# Reading an antibody interface on KhpA, change by change

The surface that our antibody Fv covered on KhpA, an RNA-binding protein from Lactobacillaceae, was mostly helical. It mixed nonpolar isoleucine, leucine and valine side chains with threonines, histidines and a lysine.

Here is the target: MTSIDGLINKIISPLVDYPKDIEISHNESDRFMEYHLKLNEEDIGRIIGKHGHVIQTIRTIVYSVPVEGQKKARLIVDDGKQ

And here is the starting design: VH: QVQLQESGPGLVKPSETLSLTCTVSGFSIDKSLLHWVRQAPGKGLEWLGVIFGEEFTNYNTPFTSRLTISVDTSKNQFSLKLSSVTAADTAVYYCARDDGEAIDHWGQGTLVTVSS VL: EIVLTQSPDFQSVTPKEKVTITCRASQSVGTRLHWYQQKPDQSPKLLIKHASELASGIPSRFSGSGSGTDFTLTINSLEAEDAATYYCQQFRQLPSTFGQGTKLEIK

Co-folded model of the target and the binder:
Amino acid sequence: MTSIDGLINKIISPLVDYPKDIEISHNESDRFMEYHLKLNEEDIGRIIGKHGHVIQTIRTIVYSVPVEGQKKARLIVDDGKQ
Amino acid sequence: QVQLQESGPGLVKPSETLSLTCTVSGFSIDKSLLHWVRQAPGKGLEWLGVIFGEEFTNYNTPFTSRLTISVDTSKNQFSLKLSSVTAADTAVYYCARDDGEAIDHWGQGTLVTVSS
Amino acid sequence: EIVLTQSPDFQSVTPKEKVTITCRASQSVGTRLHWYQQKPDQSPKLLIKHASELASGIPSRFSGSGSGTDFTLTINSLEAEDAATYYCQQFRQLPSTFGQGTKLEIK
Repeated sequence: MTSIDGLINKIISPLVDYPKDIEISHNESDRFMEYHLKLNEEDIGRIIGKHGHVIQTIRTIVYSVPVEGQKKARLIVDDGKQ
Repeated sequence: QVQLQESGPGLVKPSETLSLTCTVSGFSIDKSLLHWVRQAPGKGLEWLGVIFGEEFTNYNTPFTSRLTISVDTSKNQFSLKLSSVTAADTAVYYCARDDGEAIDHWGQGTLVTVSS
Repeated sequence: EIVLTQSPDFQSVTPKEKVTITCRASQSVGTRLHWYQQKPDQSPKLLIKHASELASGIPSRFSGSGSGTDFTLTINSLEAEDAATYYCQQFRQLPSTFGQGTKLEIK
């Protein structure tokens, strides 16, 4: 019953230092449901990191959740620059 | 210190439910990725499933109808239930913690024998 | 699901030699591939995460390389304590999967 936006927030909140700064939105493109994740700048470095370790785990989880219309989910981390 | 310890019956009859508990310490269980992995005698590792808090579970395909992974935050425990077991489910069962990058801590493992 | 195939299944090796173990994925896993060591009668232990990063406390004689579908674990100068079974694991996609294992024995 939790929306995919809500699921992403529940997964990410315990992994960041500033969960109140999390912003999640989504938009649909031809083949994807794109989930945009905005984090506090101090969390971006840790989540993306030099090798992107934590975000890749989050993507593995998010991509496992079915998206309506046979579209594939994509998780994009916004760095505050649109 | 991160520690995990499996517990449960070592012998289960065919068609019954295998039930195991992993007791953890040294980390927050409700904010961690937690895995179950098994290893049949003389065989390789088989991933069973993962739980994150109470919000997310995923089970390996052959087990989706028989496997339940759950967490009890108040007891620092997470558990595995595997229904309708057969001799093919005889294995050492491991619980394991994932730090968001990789599985970095494993329990000692517990052997469960399904005896016909 | 992503199948991981290791080579060789078994290798008998002499101490101080260089040992190479491979893992091939049935589809790309990027760098989301990890290596574990399992000594007899013990739990697995994380060696290498994300294809090439040494886990905490792992000796520098261990190294990993690769991306996509072809991965290698290298032990530069084998020691007797390295006799074990080695597994690769992908967590690029759920369900996560393990390779079948490579057993190393000391001559």

Numbering is sequential along each chain, and antibody residues carry the label VH or VL. At the outset, VH lay against target Lys10, Ile11, Pro14 and Ile61, VL met His51, Gln56, Thr60 and Ser64, and both reached His53 and Thr57. All structures and outcomes here were computed, with no experiment to back them.

## Step 1: VL E53N

Against the starting design, VL E53N lost heavily on predicted binding. VL Glu53 had rested against target His51 and His53, hydrogen bonding to both. With asparagine, the complex could not be modelled reliably. Perhaps a shorter, uncharged side chain could not hold those histidines.

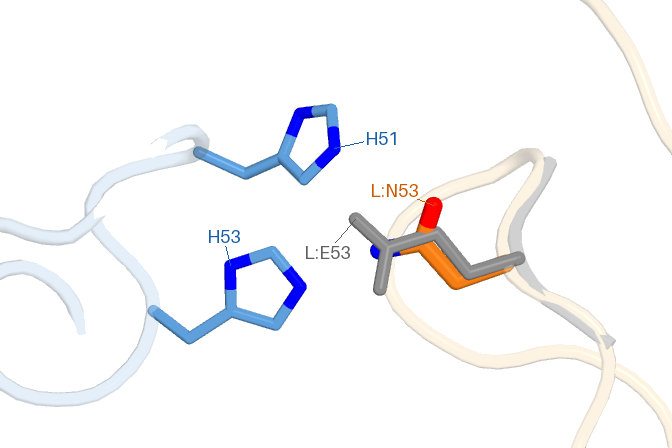
VL E53N, overlaid on the earlier pose beside target His51 and His53, with the old side chain gray, the new one orange and target residues blue. Each close-up shows one of several predicted models, with close polar atoms joined by dashes; the text follows the consensus of the predictions, so the two can differ.

## Step 2: VH F52L and VL F91P

Scoring VH F52L with VL F91P suggested roughly unchanged binding, so neither was kept. VH Phe52 had leaned on target Ile11, whereas leucine only grazed Ile11 and Ile61. VL Pro91 gave up the phenylalanine's packing and backbone hydrogen bond with target Thr60. These thinner contacts did not explain the tie.

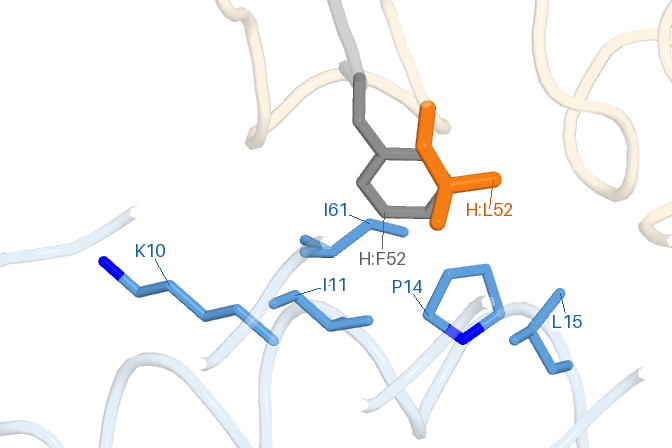
VH F52L among target Lys10, Ile11, Pro14, Leu15 and Ile61.

## Step 3: VH L33D and VH N58D

The predicted effect of VH L33D with VH N58D was strongly unfavorable for binding. VH Leu33 had brushed target Thr57 and Ile61, and VH Asn58 had just reached Ser64. The variant had no dependable placement. Burying a charge near Ile61 may have been costly, but the two changes were not separated.

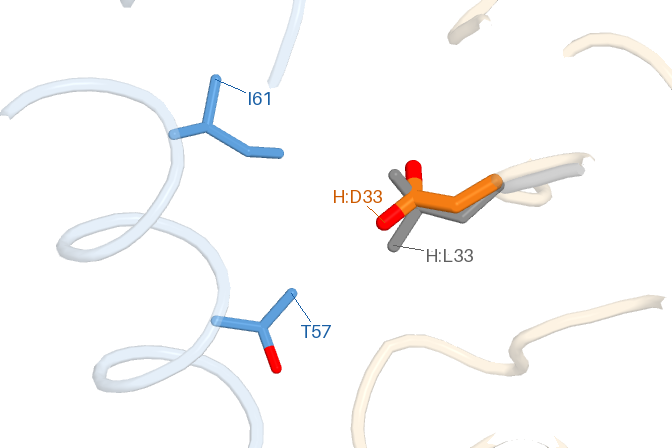
VH L33D, overlaid on the earlier pose near target Thr57 and Ile61.

## Step 4: VH F56V and VL L94Y

Introducing VH F56V and VL L94Y was predicted to lower binding sharply. VH Phe56 had covered target Ile61, while VL Leu94 sat against Thr60 and Ser64. No trustworthy complex emerged afterward. Valine may have left a gap, tyrosine may have crowded the helix, or both.

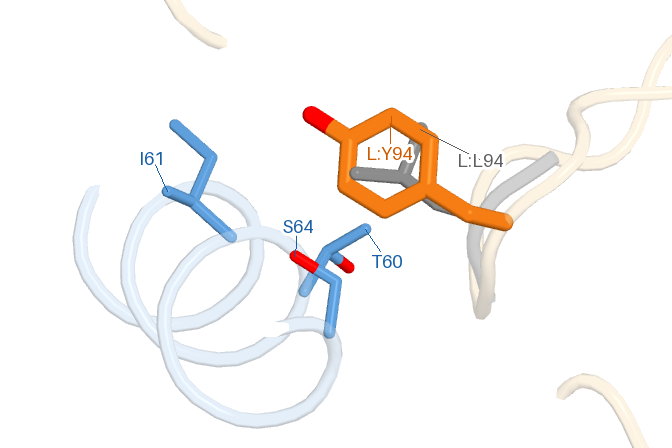
VL L94Y, overlaid on the earlier pose near target Thr60, Ile61 and Ser64.

## Step 5: VH F52Y

Against the best design so far, still the starting one, VH F52Y won on predicted binding and was carried forward. In CDR-H2, phenylalanine had contacted target Ile11; tyrosine reached Leu7 and Lys10 as well, although VH Lys31 left Pro14. The hydroxyl plausibly extended the ring's reach while preserving its nonpolar face.

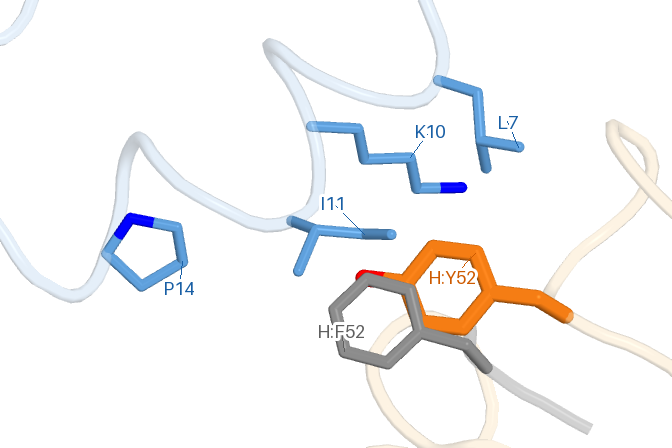
VH F52Y with target Leu7, Lys10, Ile11 and Pro14.

## Step 6: VH F56M

Scoring VH F56M suggested poorer binding. The CDR-H2 ring had lain against target Leu7 and Ile61, but methionine settled on Lys10, which VH Tyr52 and VH Glu55 no longer pressed against. VH Tyr52 and VL Leu94 picked up Ile61, apparently without making up for the flat, rigid ring.

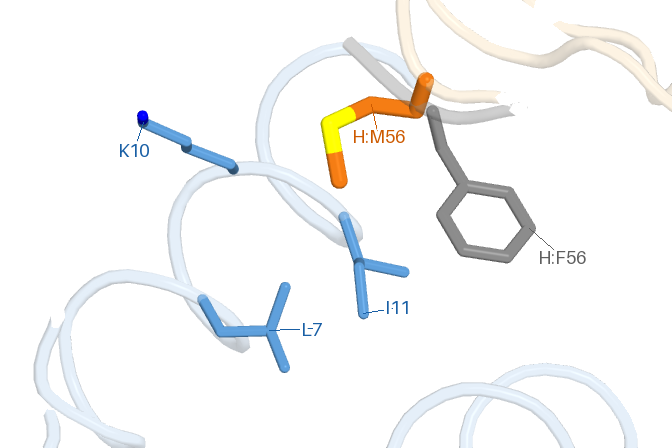
VH F56M near target Leu7, Lys10 and Ile11, with the old binder overlaid on the new pose.

## Step 7: VH F56N

For VH F56N, the computed effect on binding was very unfavorable. Asparagine likewise traded target Leu7 and Ile61 for Lys10, while VH Lys31 gained contacts with Pro14 and Val16 and VL Leu94 slipped off Thr60. A small polar amide was presumably an even poorer cover for nonpolar surface than methionine.

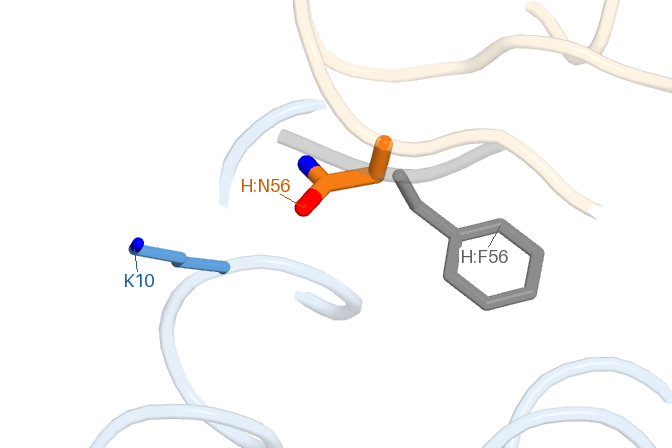
VH F56N near target Lys10, with the old binder overlaid on the new pose.

## Step 8: VH D30E and VL E53H

Introducing VH D30E and VL E53H was expected to weaken binding greatly. VH Asp30 had formed a salt bridge and a backbone hydrogen bond with target Lys10; the longer glutamate hardly met it. Histidine at VL 53 lost the hydrogen bond and packing with target His53. Either loss could have been responsible.

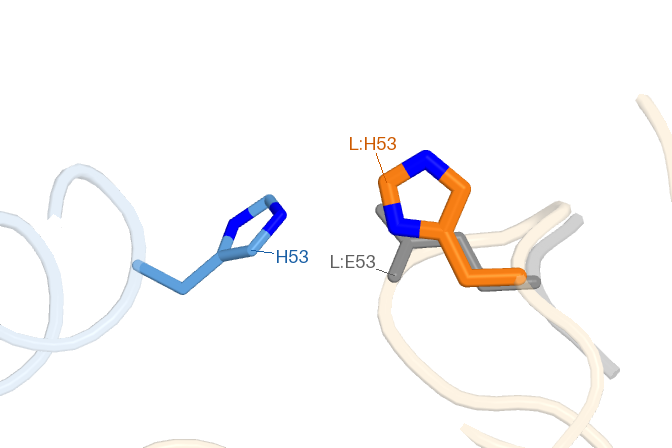
VL E53H beside target His53.

## Step 9: VH Y52L

Against the best design so far, VH Y52L about tied on predicted binding, and tyrosine stayed. Leucine contacted target Leu15 in place of Leu7, Lys10 and Ile11, and VH Lys31 gained a salt bridge with Asp17. The new contacts may have offset the lost ones.

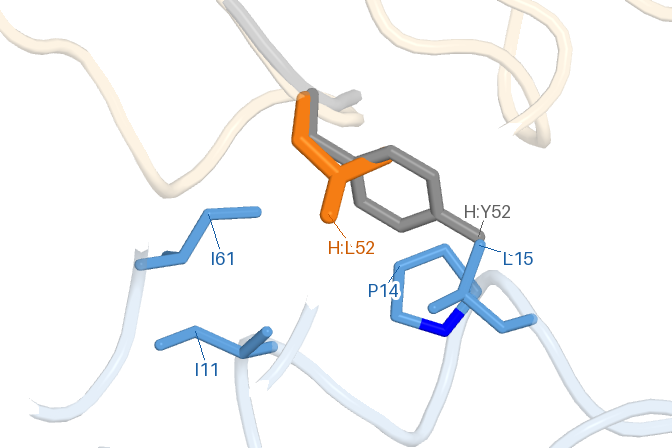
VH Y52L near target Ile11, Pro14, Leu15 and Ile61, with the old binder overlaid on the new pose.

## Step 10: VH G100F

Scoring VH G100F suggested better binding, and the change was kept. This CDR-H3 glycine had offered only a backbone hydrogen bond to target Thr57. Phenylalanine preserved that bond and nestled against Ile11, Val54 and Thr57, probably filling a largely nonpolar space that glycine had left empty.

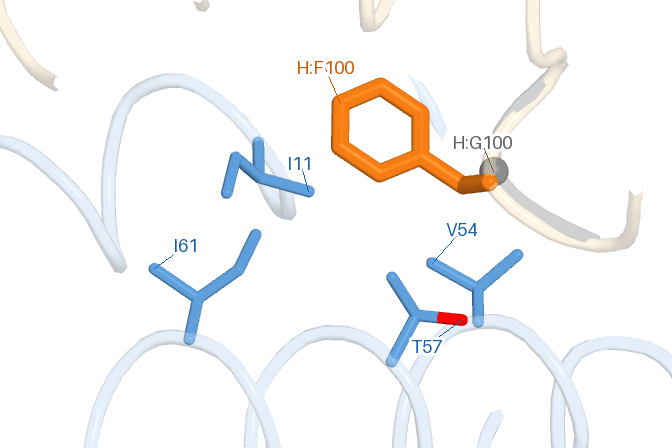
VH G100F among target Ile11, Val54, Thr57 and Ile61.

## Step 11: VL F91M

The modelled effect of VL F91M was about neutral for binding, so phenylalanine remained. Methionine retained the CDR-L3 backbone hydrogen bond to target Thr60 but lost the side-chain packing. Together with the earlier tie involving proline, this suggested that the ring contributed little.

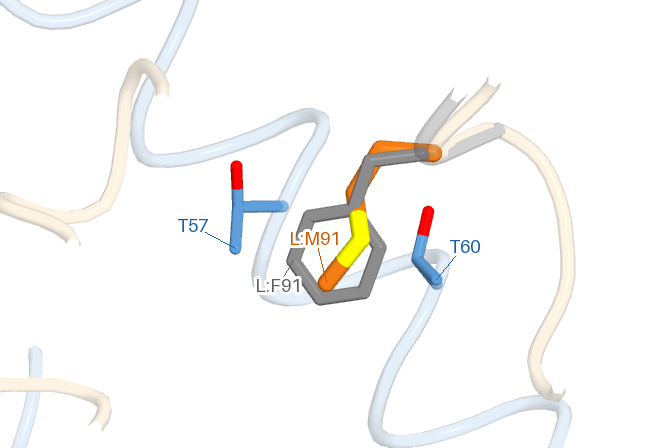
VL F91M beside target Thr57 and Thr60.

## Step 12: VL Q93T

Introducing VL Q93T was predicted to leave binding essentially intact, and it was not adopted. Both side chains merely skimmed target Thr60, so there was probably little to gain or lose there. Elsewhere, VH Tyr52 parted from target Leu7.

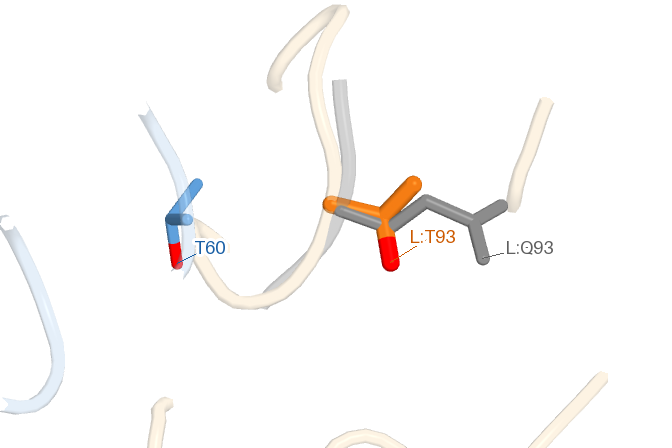
VL Q93T beside target Thr60.

## Step 13: VH L33V

Against the best design so far, VH L33V fell far behind on predicted binding. By now VH Leu33, in CDR-H1, sat firmly against target Ile61, and the valine variant could not be placed with confidence. Valine is nonpolar too, so leucine's length and shape seemed to matter.

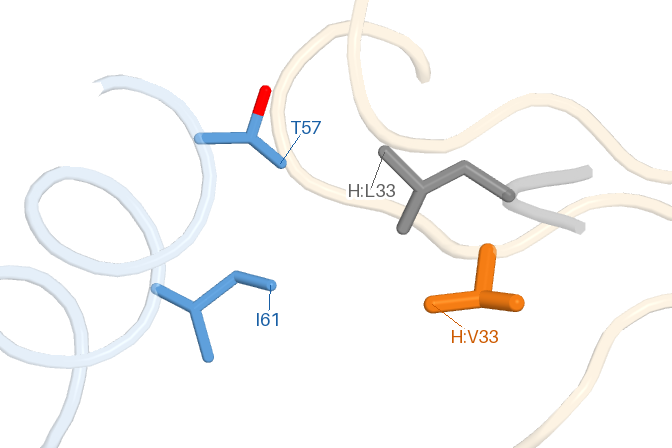
VH L33V with target Thr57 and Ile61.

## Step 14: VH E101N

Scoring VH E101N suggested much poorer binding. The CDR-H3 glutamate had lain along target His53, and asparagine yielded no convincing complex. Lost reach or lost negative charge beside the histidine could have been the cause.

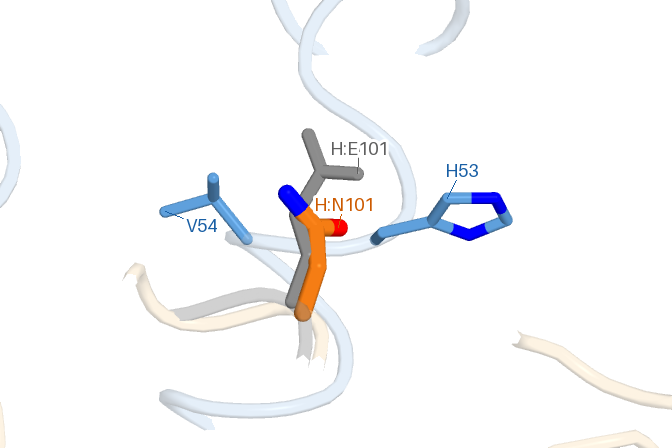
VH E101N, overlaid on the earlier pose near target His53 and Val54.

## Step 15: VH S32N and VL R92Q

The predicted effect of VH S32N with VL R92Q was favorable for binding, and both were kept. Neither residue at VH 32 touched the target consistently, and VL Gln92 made the same backbone hydrogen bond to Thr60 as arginine had. The differences lay elsewhere: VH Phe100 reached target Leu15 and Ile58, and VH Tyr52 hydrogen bonded to the Ile11 backbone while leaving Leu7 and Lys10. The benefit may have been indirect, and neither change could be credited alone.

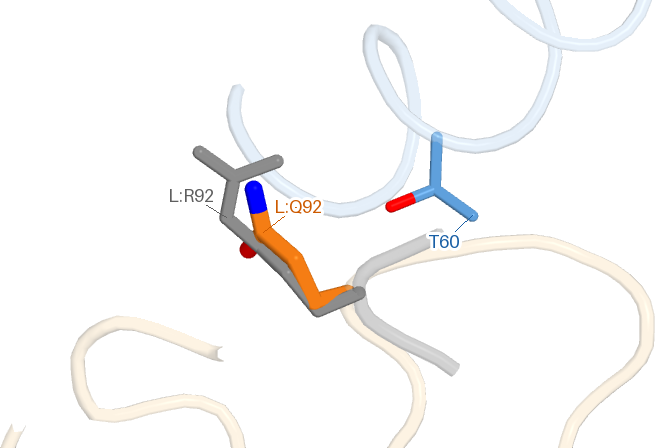
VL R92Q beside target Thr60.

## VH S32N, F52Y and G100F with VL R92Q

That brought us to the best design overall, which carried these four changes and ranked far above the start in predicted binding, with a confidently modelled interface.

Here is its sequence: VH: QVQLQESGPGLVKPSETLSLTCTVSGFSIDKNLLHWVRQAPGKGLEWLGVIYGEEFTNYNTPFTSRLTISVDTSKNQFSLKLSSVTAADTAVYYCARDDFEAIDHWGQGTLVTVSS VL: EIVLTQSPDFQSVTPKEKVTITCRASQSVGTRLHWYQQKPDQSPKLLIKHASELASGIPSRFSGSGSGTDFTLTINSLEAEDAATYYCQQFQQLPSTFGQGTKLEIK

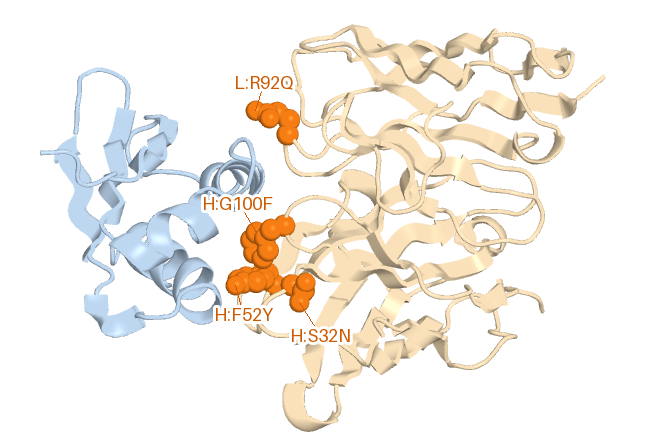
The whole final complex, with the target pale blue, the binder pale orange and side chains that differ from the start as orange spheres.

So what did this surface want from a binder? The predictions favored substantial nonpolar side chains over its helices: phenylalanine at VH 100 against target Leu15, Val54, Thr57 and Ile58, and VH Leu33 and VH Phe56 against Ile61. They preferred tyrosine to phenylalanine at VH 52, beside target Ile11, though leucine was tolerated.

Around that core, they favored glutamates at VL 53 and VH 101, facing the target's histidines, and VH Asn32 with VL Gln92 as a pair. Backbone hydrogen bonds met target Thr57 and Thr60, while the side chains at VL 91 and VL 93 had some freedom. The changes to avoid, by these predictions, were shortening VH Leu33, removing the ring at VH 56, and replacing either histidine-facing glutamate with a short, neutral amide.